# Fitting a nanobody to a fungal thioesterase domain

How does a binder cover a greasy patch while accommodating the polar groups around it? On our target, a fungal thioesterase domain-containing protein, Phe6 and Val8 on a strand join Leu19, Met26 and Leu30 on a helix to form a hydrophobic surface. Around it lie exposed backbone groups and the charges of Arg11, Asp25 and Glu104.

The target sequence: MPRLVFLVQNRLGSVHGGLLATVVDMGGSLALASKGLFATGVSTDINISYISGAKQNEIISVDARCDKLGKTLAFTSVEMTCNGKLVALGRHNKFVAQAYSHPENEIGKK

The starting binder, a 114-residue nanobody: QVQLQESGGGLVQAGGSLRLSCAASGSNVSGAYMGWYRQAPGKQREFVAISHQGLDMYAGSVKGRFTISRDNAKNTVYLQMNSLEPEDTAVYYCNVRTPYGDYWGQGTQVTVSA

A model of the two together, with the target as the first chain:
């Protein structure tokens, strides 16, 4: 399964729910970009399970996966860990039907 | 609506440094996702780094060597690239994502010679 692992550095105070939501939002979009879908699709669902906290300046490792890329809908999963501990789990689904025709997208071009 | 101008690319020897800049015009982008992708010849465009509201996100291959930063007063995002390797050779694209759309620069070439 295609997946993207990346690192998040939080320069703000304590890790809060909005920060984790941002990571799930971006992680899902980046997982789709790893398959060549770089242009805007719109989110249909973002779901986050908050497992444990992380402190300021800790590095969060993000594992984002494209679980399915269909013609109309895309489904992604995001796992966040810090120092080996699970911080959050996310799901990010997008409506992608119109994105395939966007000139910046590479899917199907090579 | 948003126009992006990259600068700072060039030729550098391995181990060297470059600083890329991307100036946004047309709209205030302080709340947007701003960042960098790159595309090497024959490869798919890949994520490098993105900054949003105090969060900096890095591809694993560049973490520790590249630093993204923003100057919101100038609507500008920077990529400081240190310890450059030949594998970093690519066209680097600035990207801004807003609620109104995704915007891309024309790209700036970075070439790292052995």
């Amino acid at each position: 399964m295609p997946r993207l692992v990346f690192l998040v550095q939080n320069r703000l105070g304590s890790v809060h729910g909005g920060l984790l939501a941002t990571v799930v939002d971006m992680g899902g979009s980046l997982a789709l970009a790893s398959k060549g879908l770089f242009a805007t699709g719109v989110s249909t669902d973002i779901n986050i399970s908050y497992i444990s906290g992380a402190k300021q300046n800790e590095i969060i490792s993000v594992d984002a996966r494209c679980d399915k890329l269909g013609k109309t809908l895309a489904f992604t999963s995001v796992e966040m860990t810090c120092n080996g501990k699970l911080v959050a789990l996310g799901r990010h689904n997008k409506f992608v039907a119109q994105a395939y025709s966007h000139p910046e997208n590479e899917i199907g071009k090579k | 609506q948003v126009q992006l101008q990259e600068s700072g690319g060039g030729l550098v020897q391995a181990g060297g440094s470059l600083r890329l800049s991307c100036a946004a015009s047309g709209s205030n982008v302080s709340g947007a996702y701003m960042g960098w992708y790159r595309q090497a010849p024959g490869k798919q465009r890949e994520f490098v780094a993105i900054s949003h509201q105090g969060l900096d996100m890095y591809a694993g291959s560049v973490k520790g060597r590249f630093t993204i930063s923003r100057d919101n007063a100038k609507n500008t995002v920077y990529l400081q690239m240190n310890s450059l390797e030949p594998e970093d050779t690519a066209v680097y694209y600035c990207n801004v994502r807003t609620p109104y759309g995704d915007y891309w620069g024309q790209g700036t070439q970075v070439t790292v010679s052995a």

Numbering runs sequentially along each chain, without an antibody numbering scheme. None of these binders has been made or assayed, so every structure and outcome is computed. Each candidate carries one mutation and is compared with the parent, the best design up to that point.

## 1. Asp102Asn

We begin in the binder's CDR3, where Asp102 only grazes target Phe38, Ala39 and Thr40. With Asp102Asn, predicted affinity is essentially unchanged, and we keep the parent. The new amide hydrogen-bonds to the backbone of target Phe38, while binder Arg97 loses its hydrogen bond to target Ser29. The two changes may offset each other.

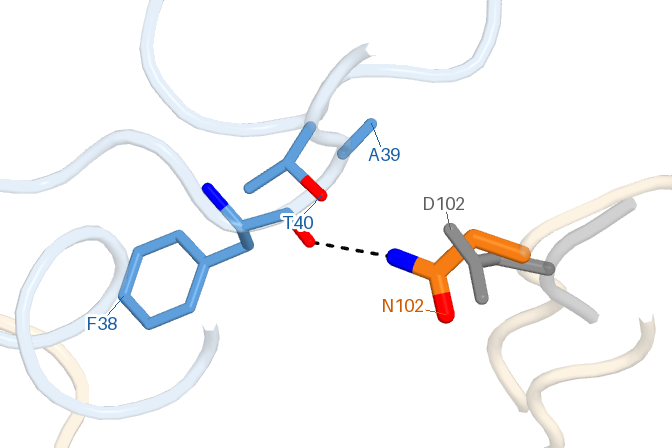
Asp102Asn beside target Phe38, Ala39 and Thr40, with the old side chain gray, the new one orange and target residues blue. The close-ups each come from a single predicted structure, whose polar contacts are dashed; the text counts only contacts that most of the models share.

## 2. Gly101Arg

Gly101Arg puts a long, charged side chain at a CDR3 position that has no lasting contact with the target. The mutation is predicted to be harmless but no help, so the parent stays. The arginine finds no steady partner either. Binder Arg97 loses its salt bridge to target Asp25, apparently at little cost.

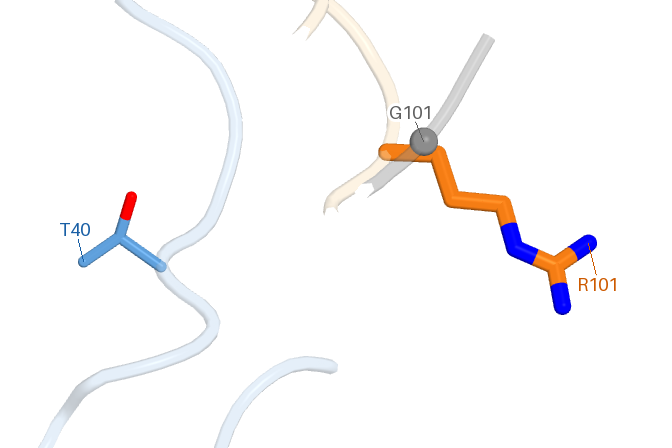
Gly101Arg near target Thr40.

## 3. Tyr33Arg

In CDR1, Tyr33 rests against target Thr22 and Met26 and hydrogen-bonds to target Asp25. Tyr33Arg brings neither a predicted gain nor a loss, and is set aside. Arginine keeps only the Met26 contact. Binder His52 also leaves target Thr22, and binder Arg97 lets go of target Asp25 and Ser29, which suggests that these contacts contribute little.

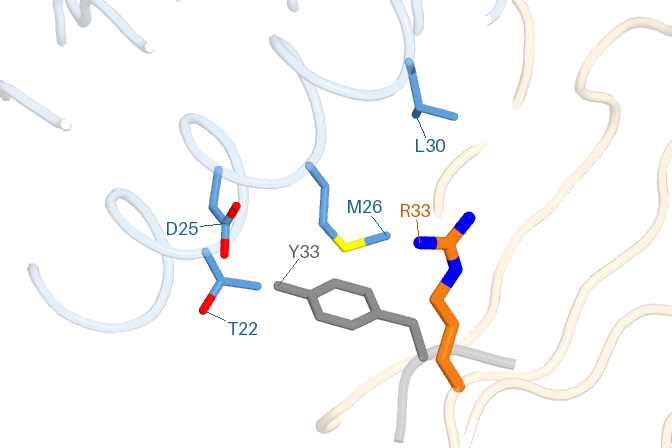
Tyr33Arg with target Thr22, Asp25, Met26 and Leu30.

## 4. Arg97Glu

Arg97Glu reverses a charge in CDR3. The arginine forms a salt bridge with target Asp25, lies against Met26 and hydrogen-bonds to Ser29, though it also sits near the positive Lys94. Predicted affinity falls, and the parent stands. The binder can no longer be placed reliably, so we have no new contacts to read. Repulsion from target Asp25 is one possible contributor.

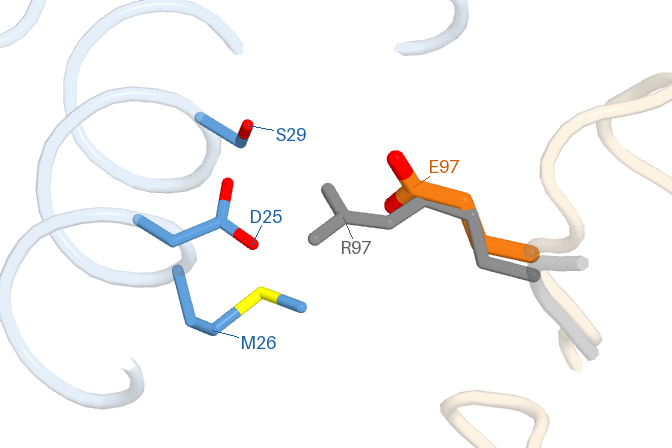
The site of Arg97Glu, with target Asp25, Met26 and Ser29.

## 5. Arg97Leu

Arg97Leu offers a hydrophobic side chain where arginine meets target Asp25, Met26 and Ser29. The modelled interface deteriorates, and Arg97 stays. Again the binding position is uncertain. Leucine is neutral, so repulsion cannot explain both results. More likely, arginine's reach and hydrogen-bond donors matter, even when this particular salt bridge is absent.

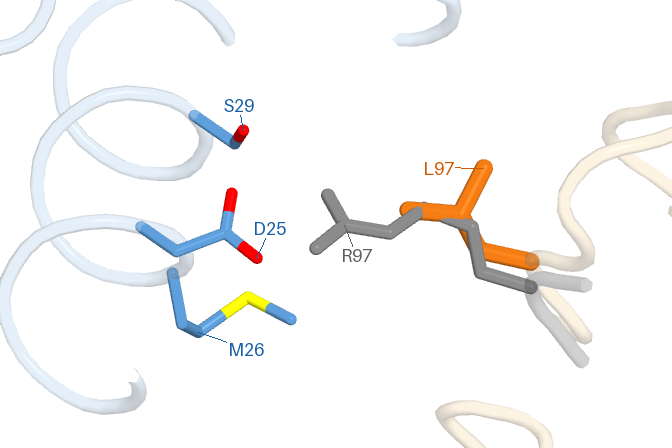
The site of Arg97Leu, with target Asp25, Met26 and Ser29.

## 6. Gly101Ser

Gly101Ser adds a small polar side chain where the CDR3 glycine has no steady target partner. Predicted affinity holds level, and the mutation is not retained. Serine, like arginine, makes no persistent contact, so this position seems to lie outside the working interface.

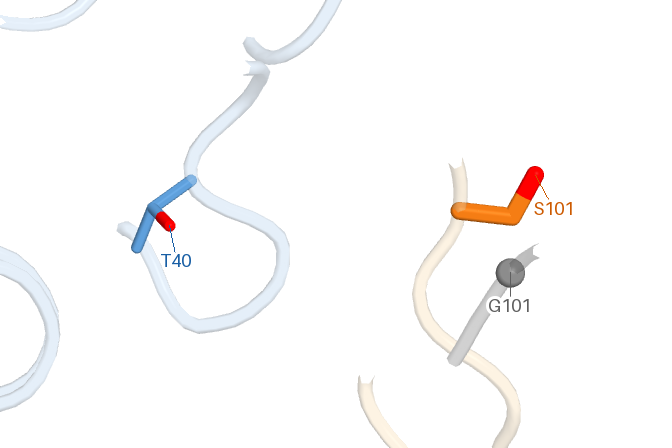
Gly101Ser near target Thr40.

## 7. Met57Tyr

Now we move to CDR2, where Met57 sits among target Phe6, Val8 and Met26. With Met57Tyr the modelled interface improves, and this candidate becomes the parent. Tyrosine keeps those partners and reaches target Val23, probably because a broad, rigid ring fills the space between strand and helix better. The gain comes even though binder Tyr33 and His52 leave target Thr22, and binder Arg97 loses its salt bridge to target Asp25.

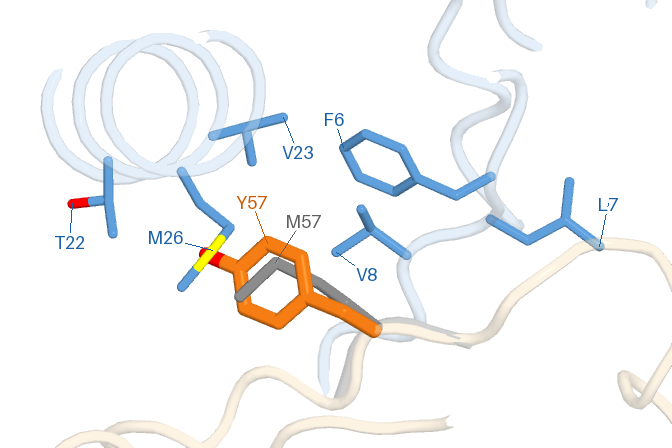
Met57Tyr among target Phe6, Leu7, Val8, Thr22, Val23 and Met26.

## 8. Tyr33Arg

We apply Tyr33Arg to the parent carrying Tyr57, in which the CDR1 tyrosine touches only target Met26. Predicted affinity rises, and Arg33 is carried forward.

Arginine also touches only Met26, so the visible differences lie elsewhere. Binder Phe47 gains target Leu4, binder Ile50 gains target Leu30, and binder His52 gains target Met26, while binder Tyr57 loses target Val23. The nanobody may be settling more snugly onto the hydrophobic surface. This mutation made no difference in the starting design, so its value depends on its neighbours.

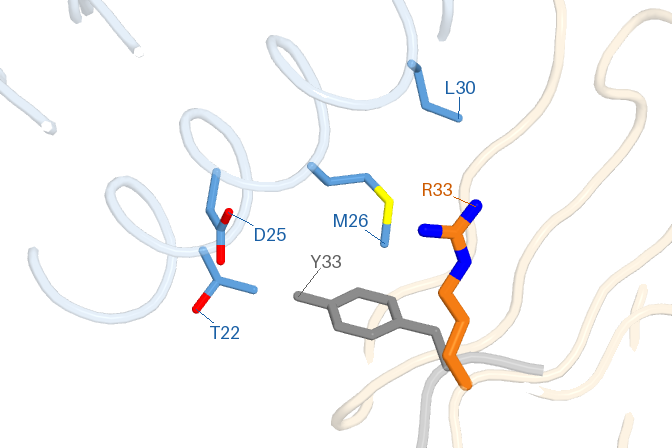
Tyr33Arg with target Thr22, Asp25, Met26 and Leu30.

## 9. Asp102Asn

In the current parent, CDR3's Asp102 brushes target Glu104, and Asp102Asn removes one of these neighbouring negative charges. Predicted affinity hardly moves, so the parent remains. Asparagine does hydrogen-bond to target Glu104, but at the rim of an interface, water probably serves about as well as a partner.

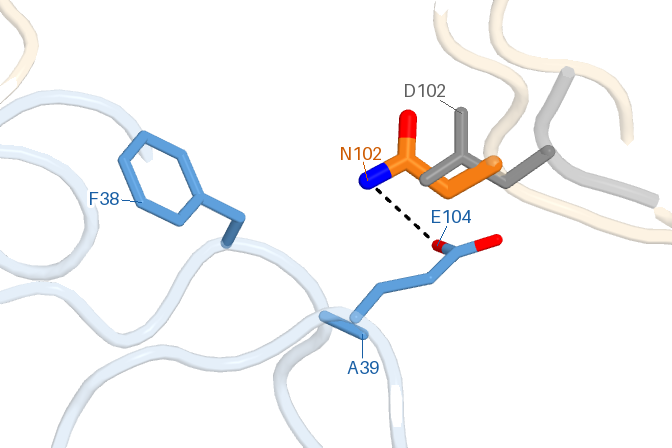
Asp102Asn with target Phe38, Ala39 and Glu104.

## 10. Tyr57Val

Tyr57Val puts a small, branched side chain in place of the CDR2 ring that contacts target Phe6, Val8 and Met26. The result is a predicted loss, and we keep tyrosine. Valine touches the same residues, but presumably covers less of them. Binder Ile50 also loses target Met26, and a new hydrogen bond from binder Gln53 to target Thr22 does not make up the difference.

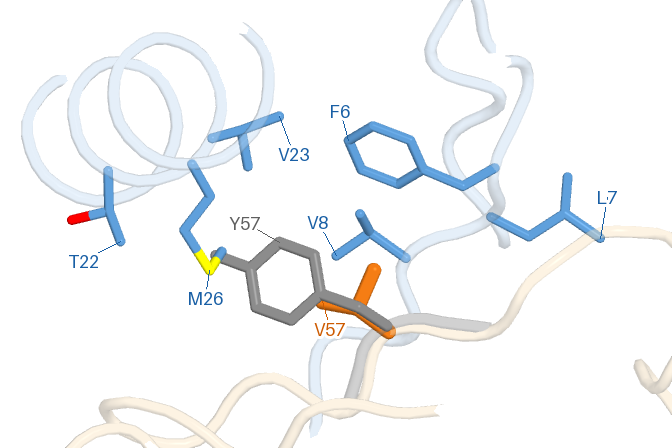
Tyr57Val among target Phe6, Leu7, Val8, Thr22, Val23 and Met26.

## 11. Asp56Pro

Asp56, in CDR2, makes a backbone-to-backbone hydrogen bond with target Gln9, and lies against target Arg11 in a salt bridge. With Asp56Pro, predicted affinity falls sharply, and the candidate is dropped. No dependable binding arrangement emerges. Proline lacks a backbone NH, restricts the chain's shape and carries no charge, so it could disrupt both the strand pairing and the salt bridge. We cannot separate those effects here.

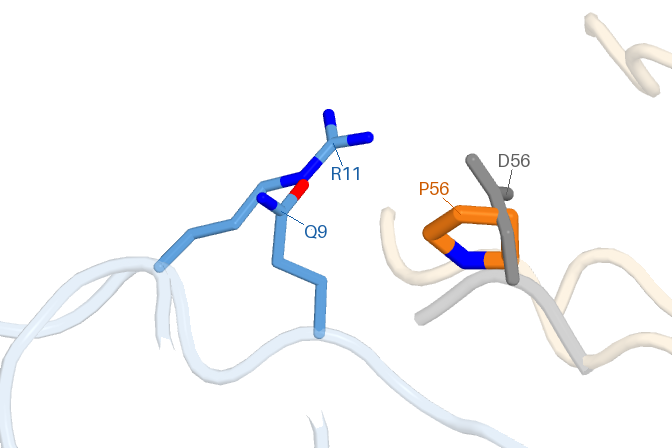
The site of Asp56Pro, with target Gln9 and Arg11.

## 12. Asp102Lys

Asp102Lys reverses the charge of the CDR3 residue that lightly touches target Glu104. The predicted effect is neutral, and the parent is unchanged. Lysine forms a salt bridge with target Glu104, and binder Trp104 picks up target Ile107. As with asparagine, an attractive-looking contact adds nothing evident, probably because it remains exposed to water.

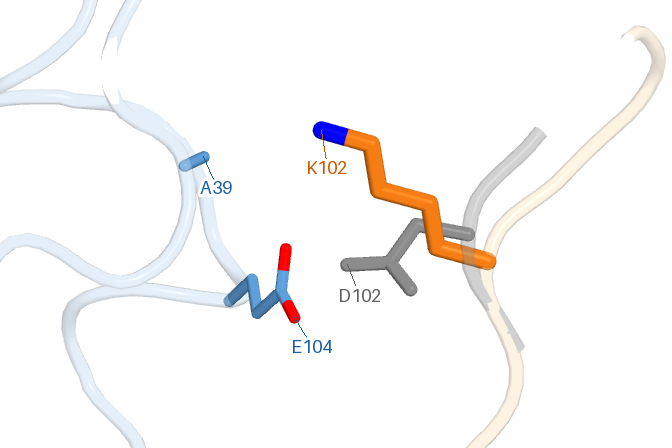
Asp102Lys with target Ala39 and Glu104.

## 13. Leu55Asp

Leu55Asp introduces a carboxylate where the CDR2 leucine nestles among target Val8, Asn10, Leu19 and Thr22. This is predicted to be very harmful, so leucine stays. The model cannot settle on a position for the binder. A likely reason is that aspartate gives up hydrophobic contact and would have to shed its water in a pocket that offers no countercharge.

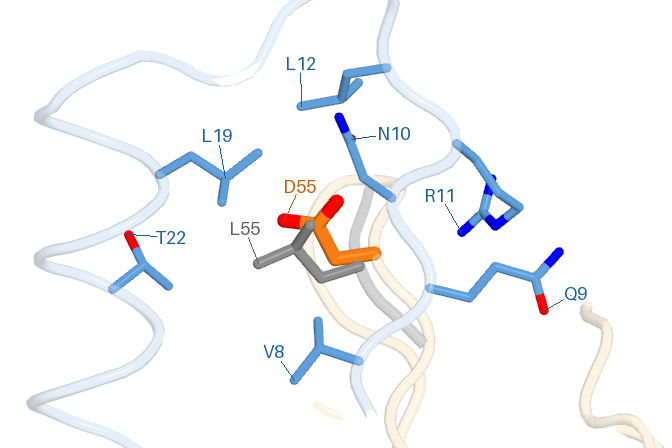
Leu55Asp, with the variant laid onto the parent's pose, among target Val8, Gln9, Asn10, Arg11, Leu12, Leu19 and Thr22.

## 14. Tyr57His

Tyr57His places a smaller, more polar ring where CDR2 meets target Phe6, Val8 and Met26. The modelled interface deteriorates severely, and the parent is retained. The nanobody binds in a different orientation, with histidine against target Leu19. Being aromatic is evidently not enough: the original pocket seems to need a larger, more hydrophobic surface.

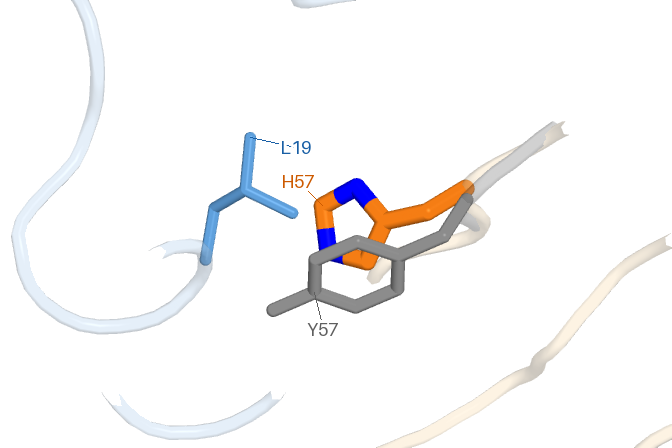
Tyr57His near target Leu19, with the old binder laid onto the new pose.

## 15. Tyr58Ile

Tyr58, in CDR2, meets the target through a backbone-to-backbone hydrogen bond with Leu7. Tyr58Ile yields a predicted gain and gives us a new parent. Isoleucine makes the same bond, so the contacts do not explain the result. One possibility is that this beta-branched residue favors the extended conformation needed to pair with the target's strand.

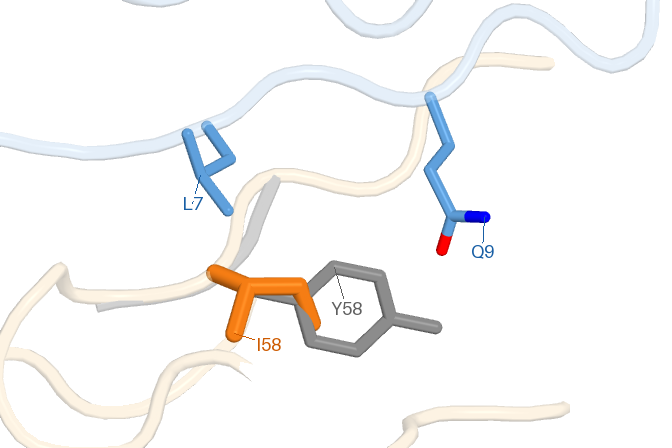
Tyr58Ile beside target Leu7 and Gln9.

## 16. Tyr57Ile

Tyr57Ile sets a branched aliphatic side chain where the CDR2 tyrosine touches target Phe6, Val8 and Met26. Predicted affinity decreases, and we stay with the parent. Isoleucine keeps those partners, while binder Arg97 loses a hydrogen bond it has been making to the backbone of target Phe38. As with valine, reaching the same residues probably does not mean filling the same space.

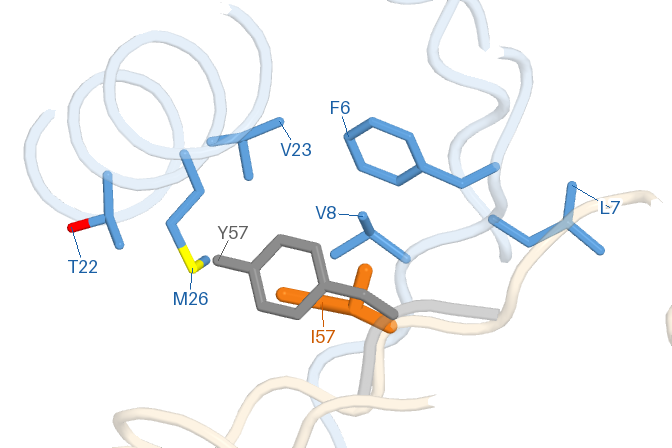
Tyr57Ile among target Phe6, Leu7, Val8, Thr22, Val23 and Met26.

## 17. Tyr57Met

Tyr57Met restores the starting residue, now alongside binder Arg33 and Ile58, where tyrosine contacts target Phe6, Val8 and Met26. The predicted loss is large, and Tyr57 stays. Methionine touches target Phe6 and Met26 but misses Val8, which it reached in the starting design. The later mutations may favor a fit that depends more heavily on the ring.

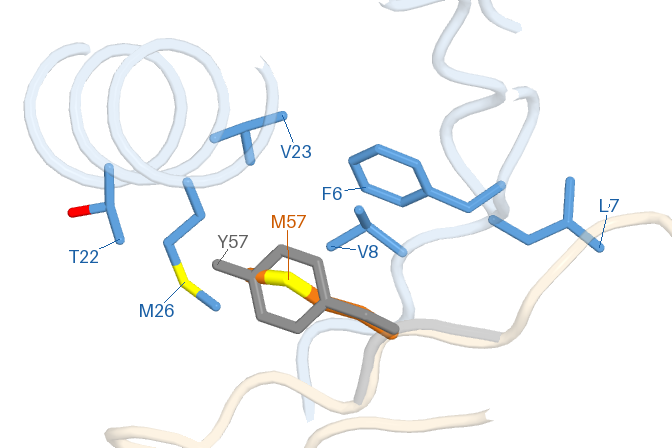
Tyr57Met among target Phe6, Leu7, Val8, Thr22, Val23 and Met26.

## What this target wants from a binder

The best design carries Tyr33Arg, Met57Tyr and Tyr58Ile. Its modelled interface is far better than the starting one, although confidence in that structure is only moderate.

Its sequence: QVQLQESGGGLVQAGGSLRLSCAASGSNVSGARMGWYRQAPGKQREFVAISHQGLDYIAGSVKGRFTISRDNAKNTVYLQMNSLEPEDTAVYYCNVRTPYGDYWGQGTQVTVSA

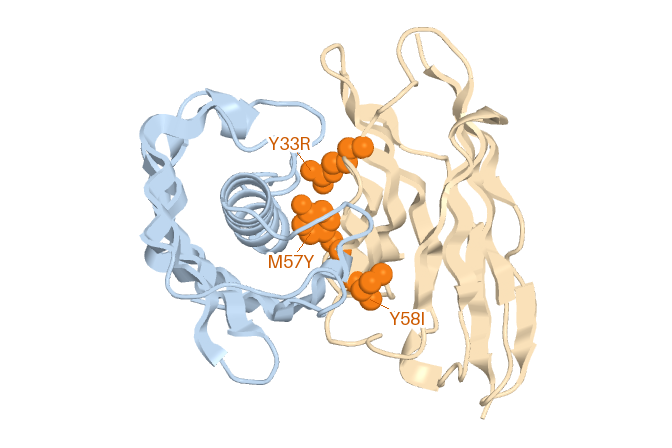
The final complex, with the target pale blue, the binder pale orange and the side chains that differ from the start as orange spheres.

The predictions favor an interface built on CDR2. Binder Gly54, Asp56 and Ile58, along with framework Gly60, pair through their backbones with target Arg11, Gln9, Leu7 and Val5, respectively. Position 58 does better with isoleucine than tyrosine, and position 56 suits an aspartate that can also form a salt bridge with target Arg11.

Next to that pairing, the models favor hydrophobic leucine at binder position 55 and a large ring at 57, where tyrosine outperforms methionine, valine, isoleucine and histidine. Binder Phe47, Ile50 and His52 extend the coverage over target Leu4, Phe6, Met26 and Leu30, while binder Tyr37 and Arg45 meet target Phe38, though none of these was varied. Arginine is preferred at binder position 33 once Tyr57 is present, and at 97 over both replacements tried.

The predictions argue against proline in the paired strand, a charge at binder position 55, and a smaller side chain at 57. They show no benefit from the changes tried at peripheral positions 101 and 102, even when a new hydrogen bond or salt bridge appears.